# Editing a nanobody against 6-carboxy-5,6,7,8-tetrahydropterin synthase

Target, 6-carboxy-5,6,7,8-tetrahydropterin synthase from Gammaproteobacteria: MYSIITKVTYEYAHRLMYHQGKCRHVHGHSGEVTVELTASVLNENGFVMDFNDIKTPLKQWINEHWDHAYLANRHDPLLPTLQANGMKIFIFDAEPSAEVMAAFLYWKINDFITRPEVRVKRVTVRETCTGSASYEPEHH

Starting nanobody (VHH): QVQLQESGGGLVQAGGSLRLSCVASGRTDNLKTMVWFRQAPGKERKFVAAIYLGATFYAESVKGRFTISRDNAKNTVHLQMNSLKPEDTAVYYCHSFDSVTKEEYWGKGTQVTVSS

Predicted structure:
Amino acid sequence: MYSIITKVTYEYAHRLMYHQGKCRHVHGHSGEVTVELTASVLNENGFVMDFNDIKTPLKQWINEHWDHAYLANRHDPLLPTLQANGMKIFIFDAEPSAEVMAAFLYWKINDFITRPEVRVKRVTVRETCTGSASYEPEHH
Amino acid sequence: QVQLQESGGGLVQAGGSLRLSCVASGRTDNLKTMVWFRQAPGKERKFVAAIYLGATFYAESVKGRFTISRDNAKNTVHLQMNSLKPEDTAVYYCHSFDSVTKEEYWGKGTQVTVSS
Repeated sequence: MYSIITKVTYEYAHRLMYHQGKCRHVHGHSGEVTVELTASVLNENGFVMDFNDIKTPLKQWINEHWDHAYLANRHDPLLPTLQANGMKIFIFDAEPSAEVMAAFLYWKINDFITRPEVRVKRVTVRETCTGSASYEPEHH
Repeated sequence: QVQLQESGGGLVQAGGSLRLSCVASGRTDNLKTMVWFRQAPGKERKFVAAIYLGATFYAESVKGRFTISRDNAKNTVHLQMNSLKPEDTAVYYCHSFDSVTKEEYWGKGTQVTVSS
């Protein structure tokens, strides 16, 4: 089993509406996502996958959808006002916690992978408010 | 030990709907993510939808047409499939992972066939 790691950074705002502390208020992070990929066999060039074949589409997706965006629970009462003012928004159907963000990217990255021998092992989302959360729904 | 059992597959015309169910039995306490995969004849098994901590996630090819949901009281996950296309024809598998024991579980699958 072979592995590679790549990282992407972005700026975002969110809140956790049911949080008992400061995170219930709108606040921002300089976020970092770390993606670990594995393969059972290497390709013809001796790689799990070329870093650019995963990093480029991941960075483009994050730049389009999460970077400089408000990440929101679909039930967030701020949404009508933010939408009426043309703000960049990404909507989750649950609290946009680091855990939910990591799970979302895990399954989204599977759409980028074209080789059947390559799998997403783990996604880790770092935020300065609460540390980091990792999502690893498969593997041991 | 965990067992996953799918039901609700069948034959449907394009544009139609089906509702799949997956019932989990056994030691289900640590099954935090429930996932649907599908496998068309001669192709790799592919991600369809997942549910985790109340959040839902979809492959782009099914987004807007399929809805995953979970009934924790019945240990059941559902996949509501609307606006079905011939490309949705596949065996649909329920999958979960025990985060404590690190064991994966798969159902036997249920066939969905969409005729044009």

The site centered on a target helix that presented E99, V100, A103, F104, W107 and K108. Around it lay the target's loop residues D93 and P116, its strand residue Y135 and its C-terminal tail. The starting binder covered the helix with CDR2, helped by CDR1 and the framework, while CDR3 met the tail. Numbering is sequential along each chain and follows no antibody scheme.

All structures and binding outcomes here were computed, and none was measured. Each design was made from the best one so far, called the parent, and compared with it.

## Design 1: A50V

Binder A50, in CDR2, rested against target W107, and the edit gave it two more methyl groups. The thing to know about A50V is that it greatly weakened the predicted interaction.

The variant could not be placed reliably on the target, so there were no new contacts to read. Binder V35, F37, F47 and F57 also surrounded that tryptophan, and probably left too little room for a branched side chain. The edit was dropped.

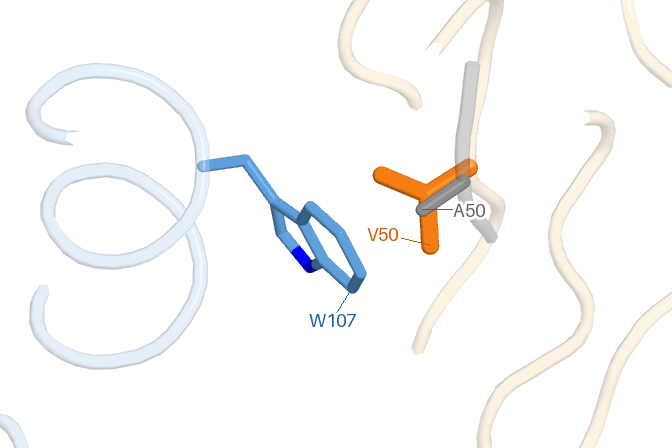
A50V beside target W107, with the old side chain in gray, the new one in orange and the target in blue. The close-ups each come from a single predicted structure, whose polar contacts are dashed; only those that persist from model to model count as bonds in the text.

## Design 2: T33S+S99E

Binder T33, in CDR1, hydrogen-bonded to target Y135, while binder S99, in CDR3, had no lasting contact with the target. As a result of T33S+S99E, predicted affinity increased.

S33 kept the hydrogen bond and also packed against target Y135, whereas the new glutamate found no steady partner. Elsewhere, binder L53 reached target E99 and binder E104 settled against target E138. Losing the threonine methyl may have let CDR1 sit closer to the tyrosine, but neither edit was tested alone. This design became the parent.

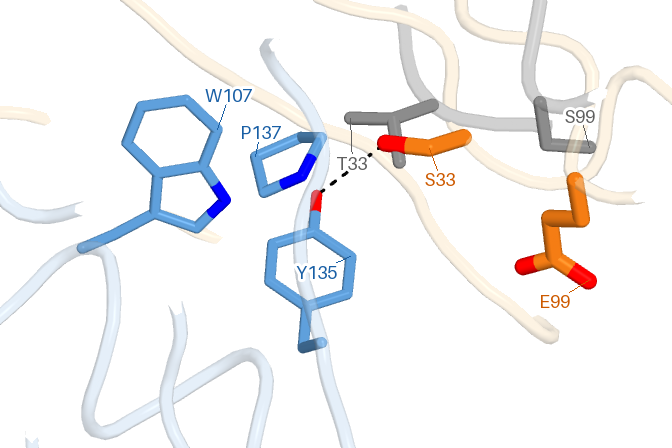
T33S+S99E, shown with target W107, Y135 and P137.

## Design 3: E104D

Binder E104, in CDR3, lay against target E138 and H139 and hydrogen-bonded to the H139 backbone, with its negative charge close to that of E138. With E104D, the binder was predicted to grip the target about the same.

The shorter aspartate kept the hydrogen bond and escaped the like charge, but gave up the packing on both residues. Binder F37 also lost touch with target W107. Reduced repulsion and lost contact may have roughly cancelled, and the parent was retained.

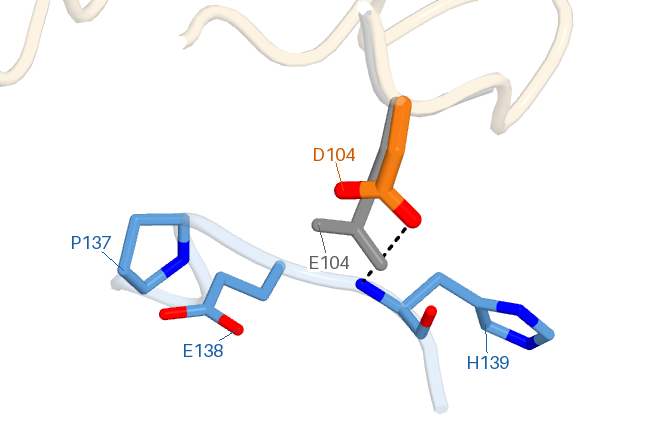
E104D next to target P137, E138 and H139.

## Design 4: F57M+F97I

Binder F57, in CDR2, covered target A103, F104 and W107, and binder F97, in CDR3, leaned on target E136 and P137. Replacing both rings through F57M+F97I weakened the modelled interaction severely.

No dependable bound arrangement emerged. Methionine is hydrophobic but lacks the flat, rigid face that probably suited the aromatic patch on the helix, though this design could not divide the blame between the edits. Neither was kept.

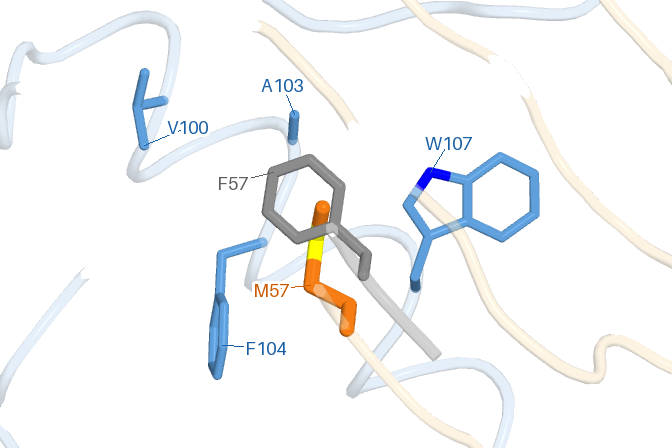
F57M among target V100, A103, F104 and W107.

## Design 5: F57L

Here binder F57 alone was changed, putting leucine where the ring had met target A103, F104 and W107. As a result of F57L, computed affinity fell steeply.

The binder's position on the target became uncertain. This suggested that hydrophobicity alone was insufficient at position 57, and that the reach and shape of the ring mattered. The parent stayed.

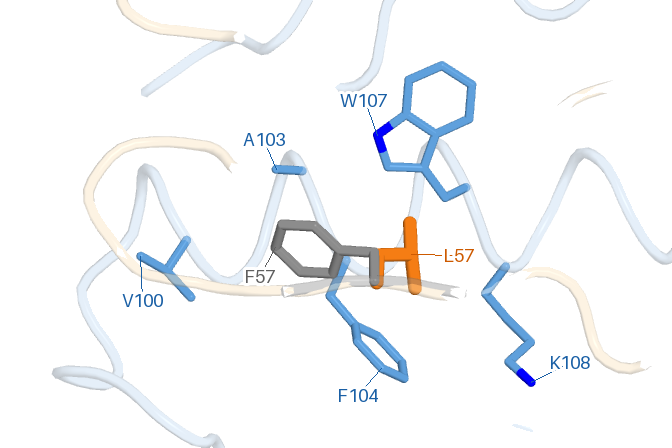
F57L laid onto the parent's pose, with target V100, A103, F104, W107 and K108.

## Design 6: T56L

Binder T56, in CDR2, hydrogen-bonded to target D93 through both its backbone and its side chain. With T56L, the binder was expected to hold the target far less well.

Leucine merely rested against D93, without the hydrogen bonds, and binder L53 lost its contact with target E99. The likely cost was putting a nonpolar group beside a carboxylate that had been paired with hydrogen-bond donors. Threonine was retained.

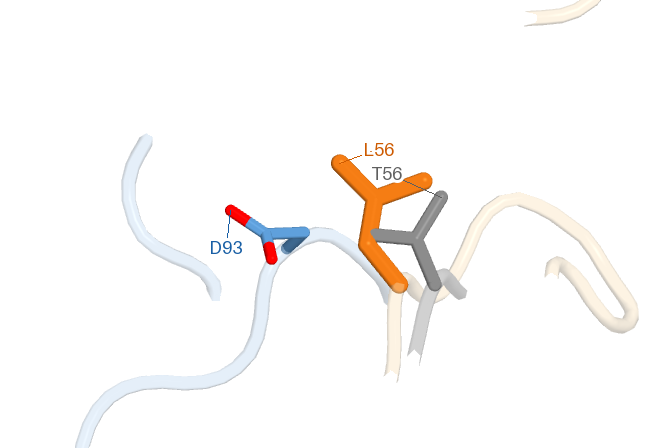
T56L beside target D93.

## Design 7: G54V+F97W

Both edits added bulk. Binder G54, in CDR2, only grazed target D93 and A94, while binder F97 lay on target E136 and P137. The main finding for G54V+F97W was a much weaker predicted interaction.

The complex could not be modelled with confidence. Valine may have strained a turn that needed glycine's flexibility, or tryptophan may have crowded the target's tail, but the two effects could not be separated. Both edits were discarded.

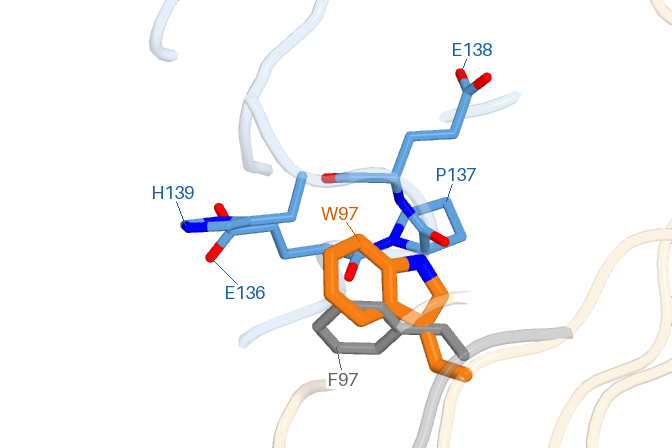
F97W laid onto the parent's pose, with target E136, P137, E138 and H139.

## Design 8: F97G

This edit removed the side chain of binder F97, which had touched target E136 and P137. As a result of F97G, predicted affinity rose.

Glycine made no persistent contact itself, but binder K102, further along CDR3, now packed against target H139. A smaller, more flexible residue may have let the loop fit the tail better, outweighing the ring's own contacts. F97G was carried forward with T33S+S99E.

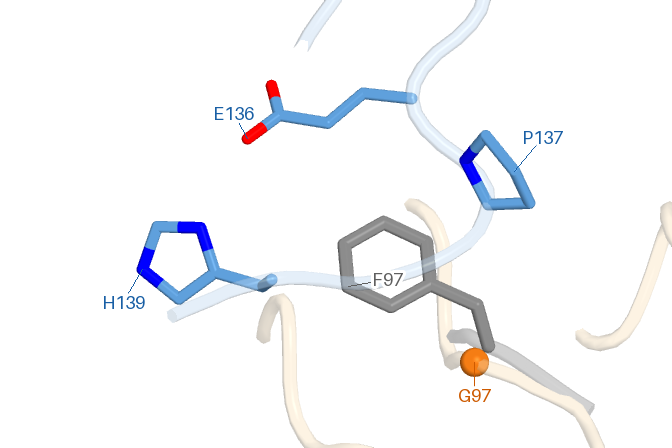
F97G near target E136, P137 and H139.

## Design 9: F57L on the G97 parent

In the new parent, binder F57 still spanned target A103, F104 and W107, and leucine was tried there again. With F57L, the binder's modelled grip was far worse.

As before, no trustworthy placement was found. The change in CDR3 had apparently done nothing to ease the need for a ring against the helix, and F57 stayed.

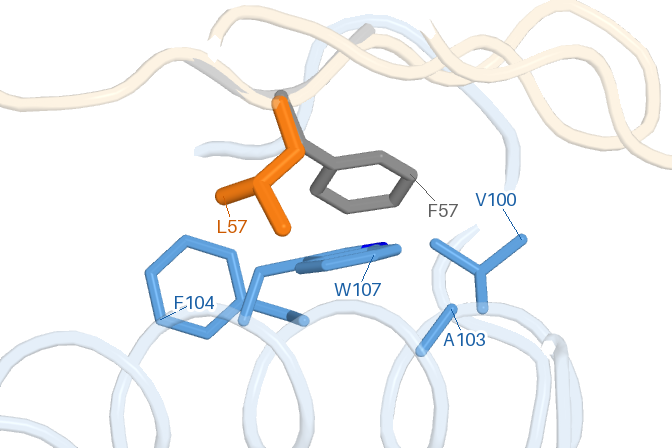
F57L superimposed on the parent's pose, with target V100, A103, F104 and W107.

## Design 10: S33F

Binder S33 both hydrogen-bonded to target Y135 and packed against it. What S33F did was sharply weaken the predicted interaction.

The variant had no well-defined binding position. Serine and threonine had each offered the tyrosine a hydroxyl on a small side chain, whereas phenylalanine had no hydroxyl and was probably too large for the space. The edit was not kept.

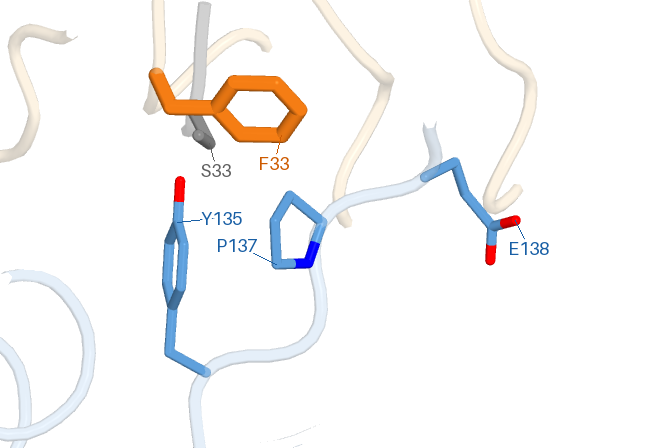
S33F with target Y135, P137 and E138.

## Design 11: Y52A

Binder Y52, in CDR2, bridged target E99 and A103 on the helix and Y135 on the strand. As a result of Y52A, computed affinity dropped by a wide margin.

Alanine scarcely reached target Y135. Binder S33 lost its hydrogen bond and packing there too, and binder R45 lost a salt bridge to target E138. New contacts from binder F47 to target N110 and binder L53 to target Y135 did not compensate, nor did a salt bridge from binder E60 to target K108. Changes so widespread suggested that the ring helped seat the whole binder. The parent stood.

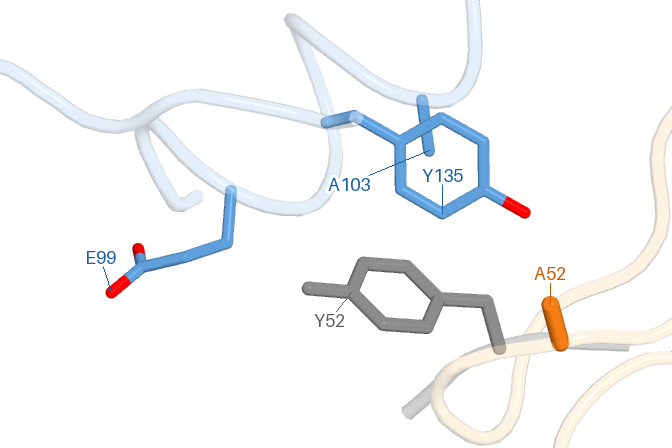
Y52A facing target E99, A103 and Y135.

## Design 12: Y52H+H95M

Binder Y52, against target E99, A103 and Y135, was changed together with binder H95, a CDR3 residue touching target E138. With Y52H+H95M, the binder was predicted to grip the target much more weakly.

Histidine still met target A103 and Y135 but not E99, and methionine kept the contact with E138. Binder L53 came away from target E99, and binder E104 stopped packing on target E138 and H139, although binder E60 again paired with target K108. The smaller ring may have filled the tyrosine's place poorly, but H95M could also have disturbed the tail contacts. Neither edit went forward.

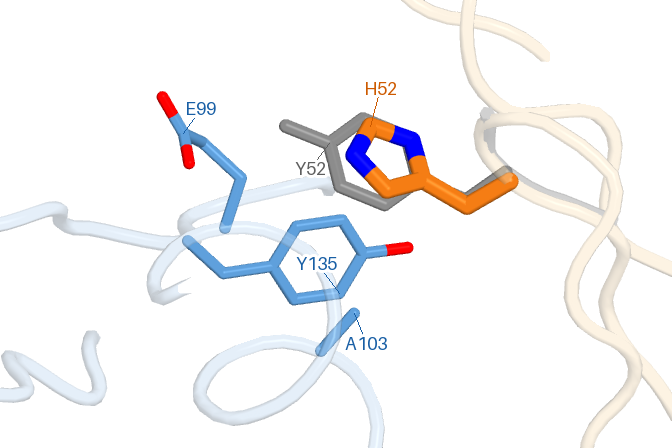
Y52H facing target E99, A103 and Y135.

## Design 13: E104D on the G97 parent

Binder E104 still packed on target E138 and H139, bonded to the H139 backbone and sat near the like charge of E138. The notable thing about E104D on this parent was that it strengthened the predicted interaction.

Aspartate avoided the close like charge, kept the packing, and hydrogen-bonded to the backbones of target H139 and H140. Backbone hydrogen bonds also formed from binder D98 to target H139 and from binder K102 to target H140, and binder W106 met target E138.

Only F97G distinguished this parent from the one in which the same edit had been neutral. Removing that ring plausibly let the tail approach closely enough for the shorter acid to serve. This design became the parent.

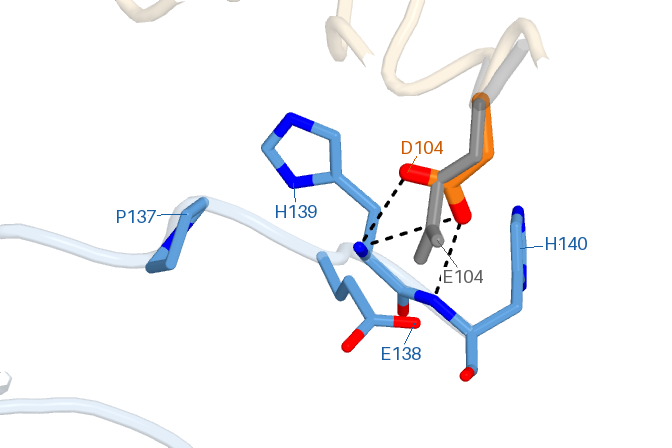
E104D alongside target P137, E138, H139 and H140.

## Design 14: K102L

Binder K102, in CDR3, lay against target H139 and made a backbone hydrogen bond to target H140. As a result of K102L, expected affinity decreased greatly.

Leucine only brushed H139, and the bond to H140 was gone. Binder F37 regained target W107 and binder E60 formed its salt bridge with target K108, without making up the loss. Lysine's long, unbranched chain may have helped align the loop with the tail, and its charge may have offset the acidic residues nearby. K102 was retained.

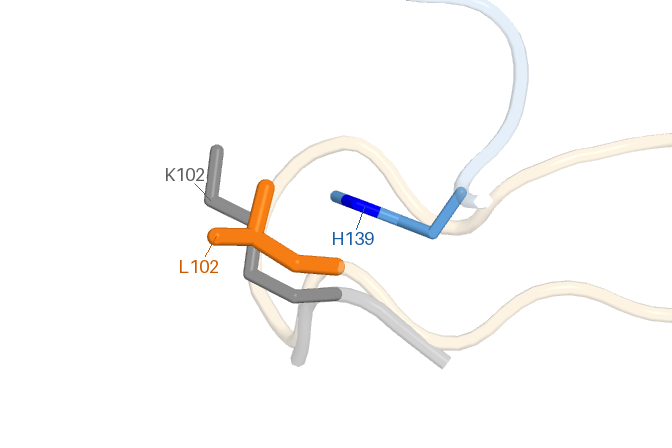
K102L beside target H139.

## Design 15: Y52F

This edit removed only the hydroxyl of binder Y52, whose side chain touched target E99, A103 and Y135. With Y52F, the binder's predicted grip was worse, though the loss was smaller than with alanine.

Phenylalanine kept the same partners. Binder L53 lost target E99 and binder W106 lost target E138, while binder K63 moved away from the like charge of target K108. The hydroxyl had shown no hydrogen bond to the target, so the local contacts did not explain its value, though it may have tuned how the binder sat. The edit was dropped.

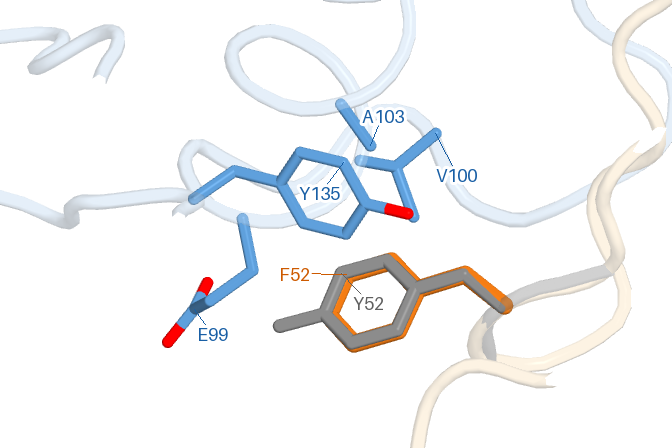
Y52F with target E99, V100, A103 and Y135.

## The final design: T33S+F97G+S99E+E104D

Design 13 was the best overall. It had a confidently modelled interface and was predicted to bind far better than the starting nanobody.

Final sequence: QVQLQESGGGLVQAGGSLRLSCVASGRTDNLKSMVWFRQAPGKERKFVAAIYLGATFYAESVKGRFTISRDNAKNTVHLQMNSLKPEDTAVYYCHSGDEVTKEDYWGKGTQVTVSS

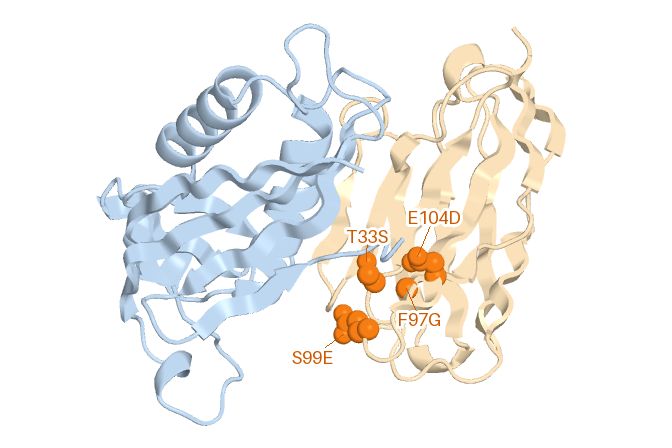
The whole final complex, with the target in pale blue, the binder in pale orange and the side chains that differ from the start as orange spheres.

## What this target wants from a binder

At the target helix, the predictions favored aromatic residues in CDR2: phenylalanine at binder position 57 over target A103, F104 and W107, and tyrosine at binder position 52 between the helix and target Y135. Around these rings they favored small side chains, with binder A50 against target W107, binder T56 hydrogen-bonding to target D93, and a small hydroxyl residue at binder position 33 for target Y135.

At the target's tail, they favored a CDR3 able to hydrogen-bond to H139 and H140. The preferred binder residues were G97, K102 and D104, with the aspartate helping only once the glycine was present. Binder E99 was carried along without evidence of a benefit of its own.

The predictions argued against extra bulk at binder positions 33 and 50, trimming the aromatic side chains at 52 and 57, and putting leucine in place of the polar residues at 56 and 102.